# Tuning a helical minibinder against YybR

How does a small helical protein grip a surface where charged and greasy groups sit side by side? This site on YybR, a putative HTH-type transcriptional regulator from Actinomycetes, mixes arginine, lysine and glutamate with aromatic rings and a proline-rich loop. Covering nonpolar surface generally pays, but any charge stripped of water along the way needs a new partner.

Target sequence: MTEGAQLTQAGNRASYEVFHTDCPARDVVDHVTSRWGVWVLIALRSDDLRFYELRESIKGISEKMLAQTLRALVQDGLVWRQVEPTTPPQVTYGLTEFGQDVGEPLTDLFDRITKRLPPRPTR

Starting binder, 75 residues: SSIAADFRRLRRRVRAAGDPEAEAAFREADRVKREYLRFVRRGVRSPRDERDATELVAEAYYLYDEVEDKLERLA

The predicted pose of the binder on its target:
């Protein structure tokens, strides 16, 4: 038996809190790996971005889904949100130190996938 | 679906919950949603207008999501 059978300590909960639906790490993993969360984190690796810039970068996302995704990532401490008090307010998003730590392996994951796929025909 | 439809559904959930905090949060979200709709009705005529409309709808949905979080905690 390999990996899955080596859970220890009073059952599985103490060893892998993310398998437990009420643990804080599980919520963060769910948000990071969500359909849109991964793309938000990758887009913010390149620069701090306004909401409309994120929306333009992530094709197919609605304003509703982007706002929901950003709010979850802000609450997780992965993304910061800065409001400039204009009319209407101008909001900028960026990665926290924690967000940079999480974003780095996500970028690596997608680089590894890309290496195994045919080259894209255009730039 | 439209933001108007989303907010109508959220209003019904808020009324059913009967929670004063959710009601207050909904009023603020709805105020921003109405400001967005008023802005768009005036006419989006420039790239700057497009960006401003996007910022308003972003704020409306950010507040919408706060209301949803409050409702989820009640359930």

The binder met the target mainly through helix 3, which held every mutated position unless noted. Each variant was built on the best design so far, called the reference, and compared with it. All structures and binding outcomes here were computed, with no measured affinities behind them.

## R51I, E55W, E66D and D69E

In the starting binder, R51 rested against target Y52 and E55 formed a salt bridge with target R50. Binder E66 grazed target R71, which paired with binder D69. When the four mutations were introduced, the predicted complex was far weaker.

No reliable bound arrangement emerged, so there were no new contacts to read and no single mutation to blame. The starting design remained the reference.

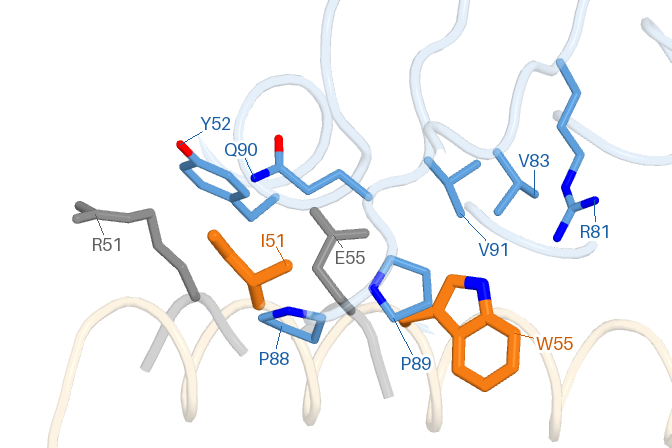
E55W and R51I near target Y52, P89 and V91, with old side chains gray, new ones orange and target residues blue. In every panel, a dashed line is a polar contact in that particular model; the text follows the consensus of the predictions, so the two can differ.

## D65F

Binder D65 lay against target R71. Given D65F, the variant was expected to surpass the reference by a wide margin.

The phenylalanine spread over K64, A67 and Q68 on a target helix. That extra coverage may have helped in this particular background, without implying that the position always needs a ring. D65F was carried forward.

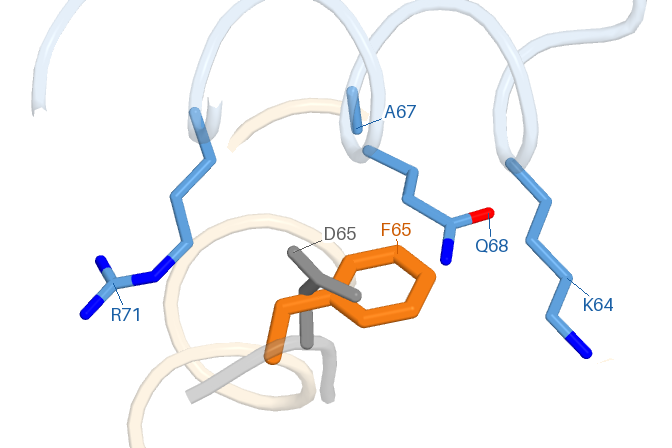
D65F beside target K64, A67, Q68 and R71.

## R51D, T54E, E55G and A58G

Binder R51, T54 and A58 together covered target F51 and Y52, while binder E55 paired with target R50. The variant was predicted to associate more readily than the reference.

D51 took over the bridge to target R50, as G55 made no lasting contact. E54 paired with target R55 but sat near the like charge of target E63, and G58 only brushed target F51 and A67. The contributions could not be separated, and all four mutations were kept.

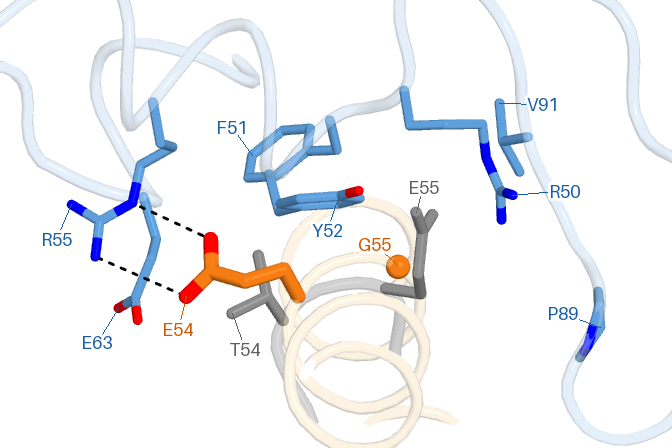
T54E and E55G among target R50, F51, Y52, R55 and E63.

## E54T and G55E

These mutations restored two starting residues. Binder E54 had touched target Y52 and R55, close to E63, while G55 had no steady partner. The prediction was that the pair strengthened binding.

T54 lay against target F51, Y52 and R55, without the charge conflict. E55 bridged to target R50 in place of binder D51 and hydrogen-bonded to the backbone of target F51, Y52 and V91. It had lacked those backbone bonds in the starting design, so perhaps G58 let the helix settle closer. This variant became the reference.

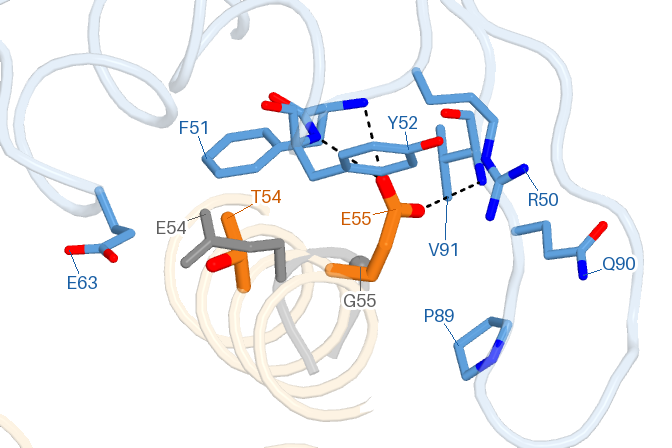
E54T and G55E with target R50, F51, Y52 and V91.

## E55K and Y61R

Binder E55 held target R50 and the nearby backbone, and binder Y61 leaned on target K64. Relative to the reference, the mutations greatly weakened the modelled association.

The binder had no dependable placement. Repulsion was a plausible cause, since each mutation put a positive charge where the old residue had faced one on the target.

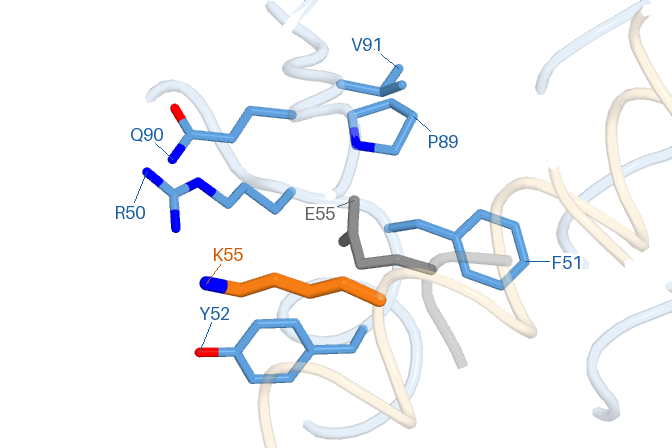
E55K near target R50, F51, Y52 and V91.

## D6W, D51V, V57K and G58E

Binder D6, on helix 1, paired with target K64. Binder D51 touched target Y52, V57 touched target E63, and G58 skimmed target F51 and A67. After these mutations, the binder showed a large loss in predicted affinity.

The new contacts looked attractive: K57 paired with target E63, and E58 reached target R81 and Y93. However, W6 could not keep the salt bridge, and binder E55 lost its backbone bonds to target F51 and Y52. Bulk at position 58 may have displaced the helix.

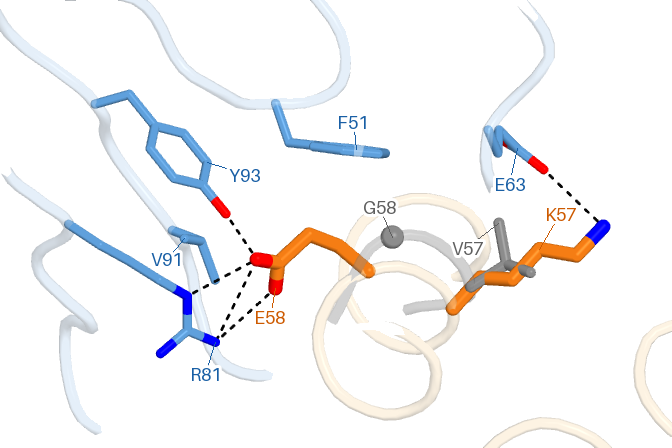
G58E and V57K with target F51, E63, R81 and Y93.

## D51Y, V57H, F65H and E66D

Binder D51 and V57 touched target Y52 and E63, respectively. F65 spanned target K64, A67, Q68 and R71, and binder E66 paired with that arginine. With these mutations in place, the computed complex was weaker.

H57 hydrogen-bonded to target E63, and H65 bonded to the backbone of target K64 while leaving R71. Y51 and D66 kept the old partners. These contacts did not clearly explain the loss.

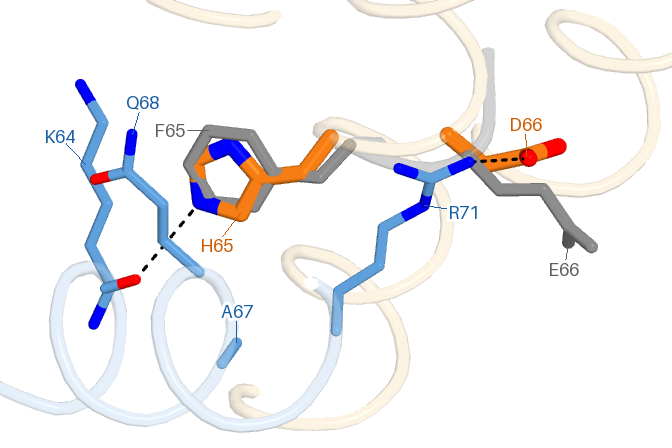
F65H and E66D beside target K64, A67, Q68 and R71.

## E28R and D51R

Binder E28, on helix 2, had no stable contact with the target, and D51 lay on target Y52. Given both charge reversals, the variant was expected to roughly equal the reference.

R28 still had no partner, and R51 still touched target Y52, suggesting that charge at position 51 mattered little. Neither mutation was kept.

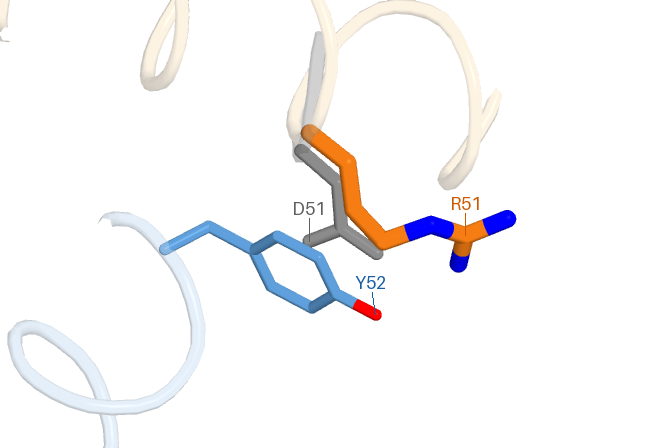
D51R next to target Y52.

## T54F, V57K, F65Q and E66D

Binder T54 nestled against target F51, Y52 and R55, and V57 met target E63. F65 covered the target helix from K64 to R71, where binder E66 made its salt bridge. The variant was predicted to associate far less readily than the reference.

F54 touched target R55 and E63 but left the aromatic pair, and Q65 retained only target Q68 and R71. K57 and D66 both formed salt bridges. A ring may have been too large for the threonine's niche, though that change was not isolated.

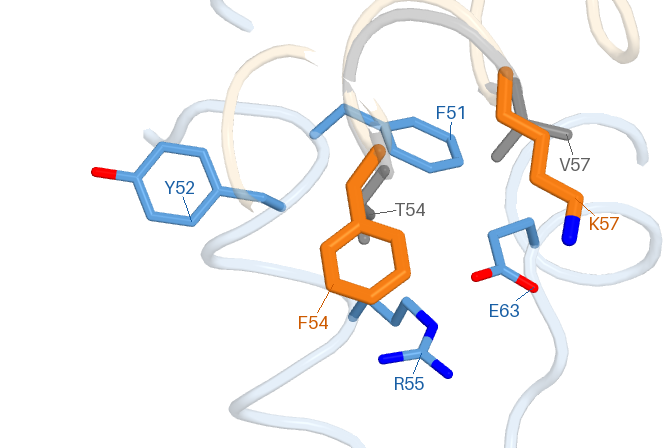
T54F and V57K among target F51, Y52, R55 and E63.

## G58M and E66Q

Binder G58 hardly reached target F51 and A67, while E66 paired with target R71. The modelled effect of these mutations was much weaker binding.

M58 pressed against target F51, E63, L66 and A67, but binder T54 lost target F51 and R55, and binder E55 lost its backbone bond to target Y52. Q66 gave up the salt bridge. The methionine probably acted as a wedge, gaining contacts at its neighbours' expense.

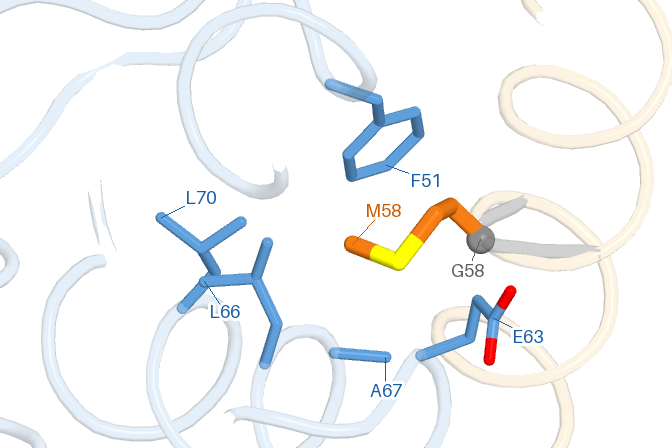
G58M facing target F51, E63, L66 and A67.

## F65D

This reversion removed the binder ring lying across target K64, A67, Q68 and R71. Relative to the reference, it left the predicted association about the same.

D65 touched target Q68 and took over the bridge to target R71 from binder E66. The contrast with the large gain from D65F suggested that the ring mattered less once the region around binder E55 was better seated. The reference kept F65.

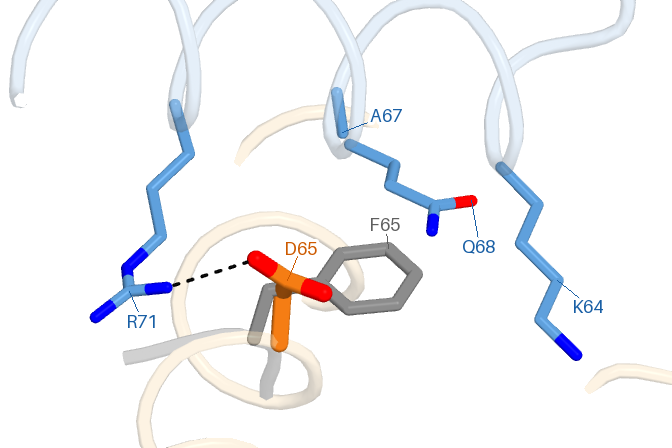
F65D with target K64, A67, Q68 and R71.

## E66S

Binder E66 lay along target R71 and formed a salt bridge with it. After E66S, predicted affinity was on a par with the reference.

Serine still touched the arginine, without the charge pairing. The bridge seemed dispensable, perhaps because binder D69 also paired with target R71.

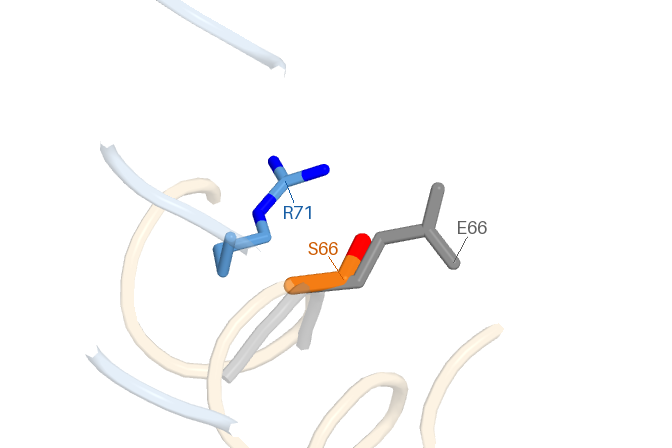
E66S next to target R71.

## F65W

Binder F65 covered target K64, A67, Q68 and R71. When tryptophan was introduced, the modelled complex was about as tight as before.

W65 hydrogen-bonded to the backbone of target K64 and kept A67 and Q68, but lost R71. The gains and losses may have cancelled.

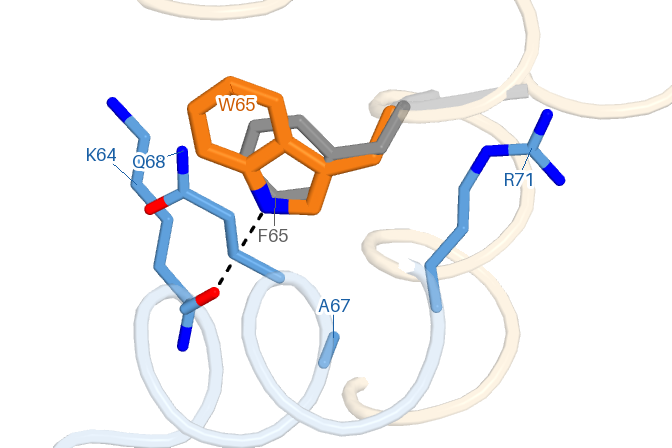
F65W against target K64, A67, Q68 and R71.

## F65L

Here an aliphatic side chain replaced the same binder ring, which stretched from target K64 to R71. Given F65L, the variant was expected to fall short of the reference.

Leucine kept target A67, Q68 and R71 but lost K64. Aspartate had lost that contact without penalty, so the contacts alone did not account for this result.

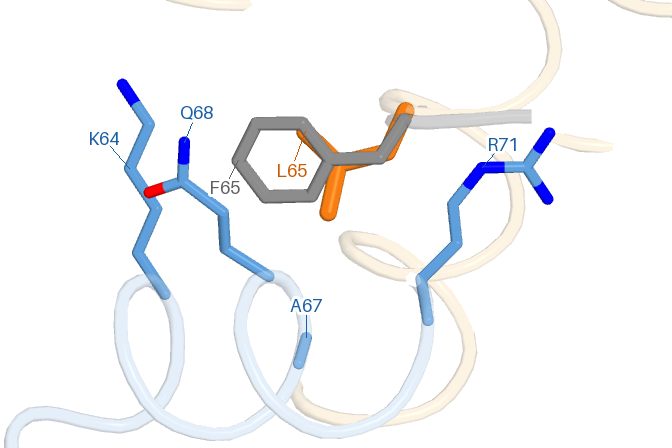
F65L beside target K64, A67, Q68 and R71.

## L56W, V57R, Y62W and E66A

Binder L56 touched target loop residue P88, and V57 touched target E63. Y62 lay on target L70, R71 and R81, and E66 paired with target R71. The variant was predicted to associate about as readily as the reference.

W56 extended across target T87, P88 and P89, R57 paired with target E63, and W62 added target V74. Meanwhile, A66 lost the salt bridge and binder F65 slipped off target R71. Broader coverage apparently brought no net benefit, and the reference stood.

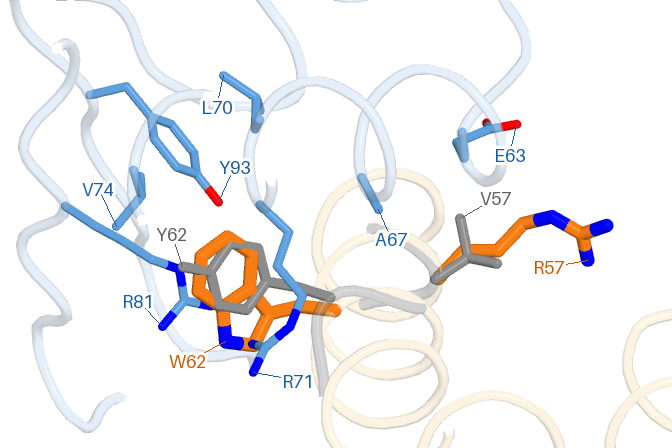
Y62W and V57R with target E63, L70, R71, V74 and R81.

## E59W

Binder E59 formed a salt bridge with R81 on a target strand. The prediction was that E59W weakened binding.

The tryptophan lay on target P89 instead. Farther along, binder F65 lost contact with target R71 and binder E66 lost its bridge to it. The proline contact probably could not repay the missing charge pair at target R81.

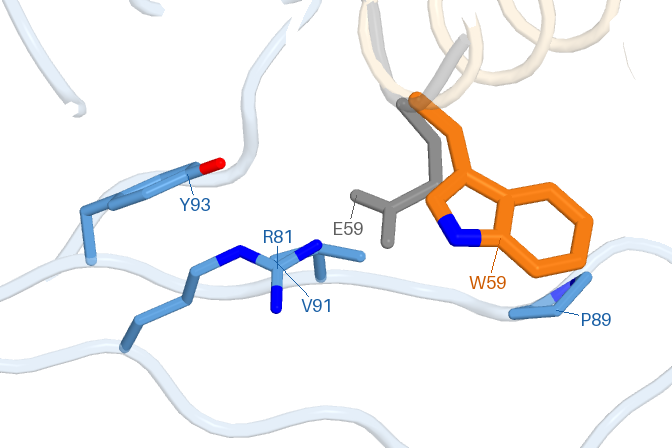
E59W near target R81, P89, V91 and Y93.

## L56I, Y61Q, Y62W and F65T

Binder L56 met target P88, Y61 met target K64, and Y62 and F65 flanked target R71. Relative to the reference, these mutations weakened the computed association.

I56 kept target P88, Q61 touched target E63 and K64, and W62 again reached target V74. T65 held only target R71. Removing both rings from target K64 may have been costly, but no mutation could be singled out.

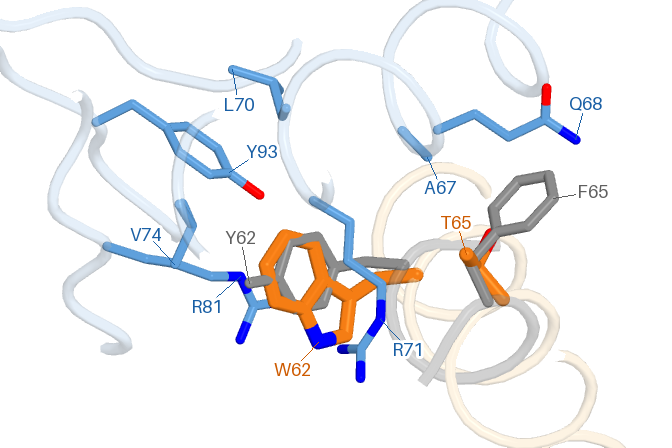
Y62W and F65T among target A67, L70, R71, V74 and R81.

## F65S

This mutation put a small polar group where binder F65 had covered target K64, A67, Q68 and R71. After F65S, the binder showed roughly the same predicted affinity as the reference.

Serine touched only target R71, while binder D6 gained packing against target K64. Broad coverage from position 65 again appeared optional in this background.

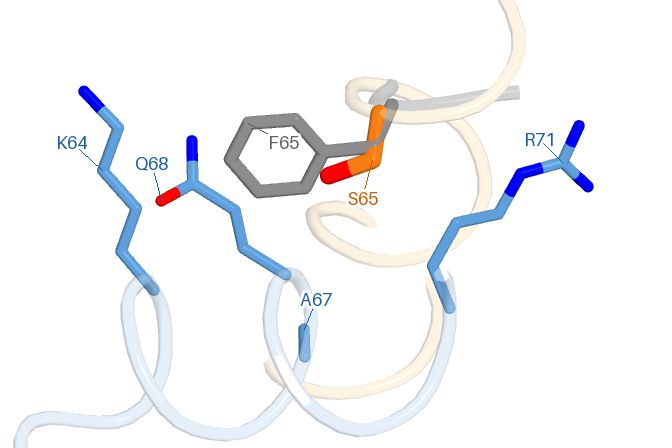
F65S with target K64, A67, Q68 and R71.

## E55Q

Binder E55 paired with target R50 and bonded to the backbone of target F51, Y52 and V91. When E55Q was introduced, the predicted complex was essentially no different in strength.

Glutamine lost the salt bridge and the bond to target V91 but retained those to F51 and Y52. This suggested that those backbone bonds mattered more than the negative charge.

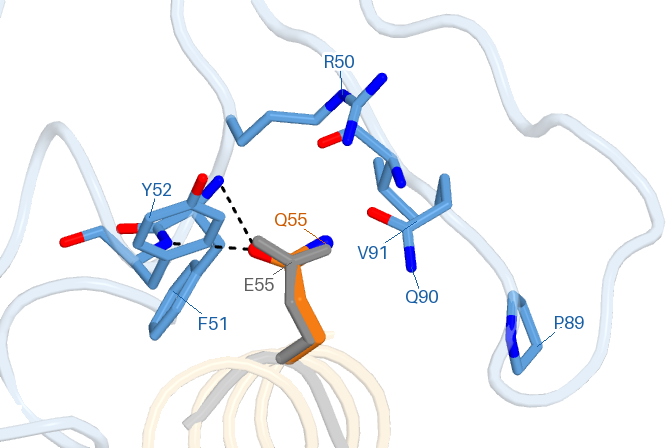
E55Q beside target R50, F51, Y52 and V91.

## The resulting design

The best design overall was the reference established by E54T and G55E. It differed from the start by R51D, A58G and D65F, had a confidently modelled interface, and was predicted to bind far better.

Final sequence: SSIAADFRRLRRRVRAAGDPEAEAAFREADRVKREYLRFVRRGVRSPRDEDDATELVGEAYYLYFEVEDKLERLA

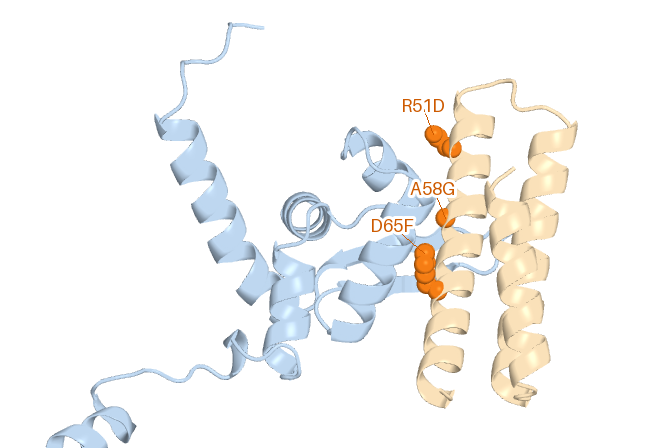
The whole final complex, with the target pale blue, the binder pale orange and the side chains that differ from the start as orange spheres.

## What YybR wants from a binder

The predictions favored a helix fitted closely against target F51 and Y52. That meant threonine at binder position 54, glutamate or glutamine at 55 to hydrogen-bond with the target backbone, and glycine at 58. Both variants with a long side chain at 58 fared far worse, although that position was never changed alone. Glutamate at 59, facing target R81, was preferred to tryptophan.

Binder L56, V57, Y61 and Y62 supplied the surrounding packing, and enlarging several of them together gave no predicted gain. Phenylalanine at 65 helped greatly in the starting background, but aspartate, serine and tryptophan later matched it, while leucine fell short. Positions 51 and 66 tolerated changes of charge.

The predictions argued against bulk at 54 or 58, tryptophan or lysine at 55, and arginine at 61, though all of that evidence came from combined mutations. They did not favor variants that added contacts while breaking the bonds from binder position 55 to the backbone around target Y52.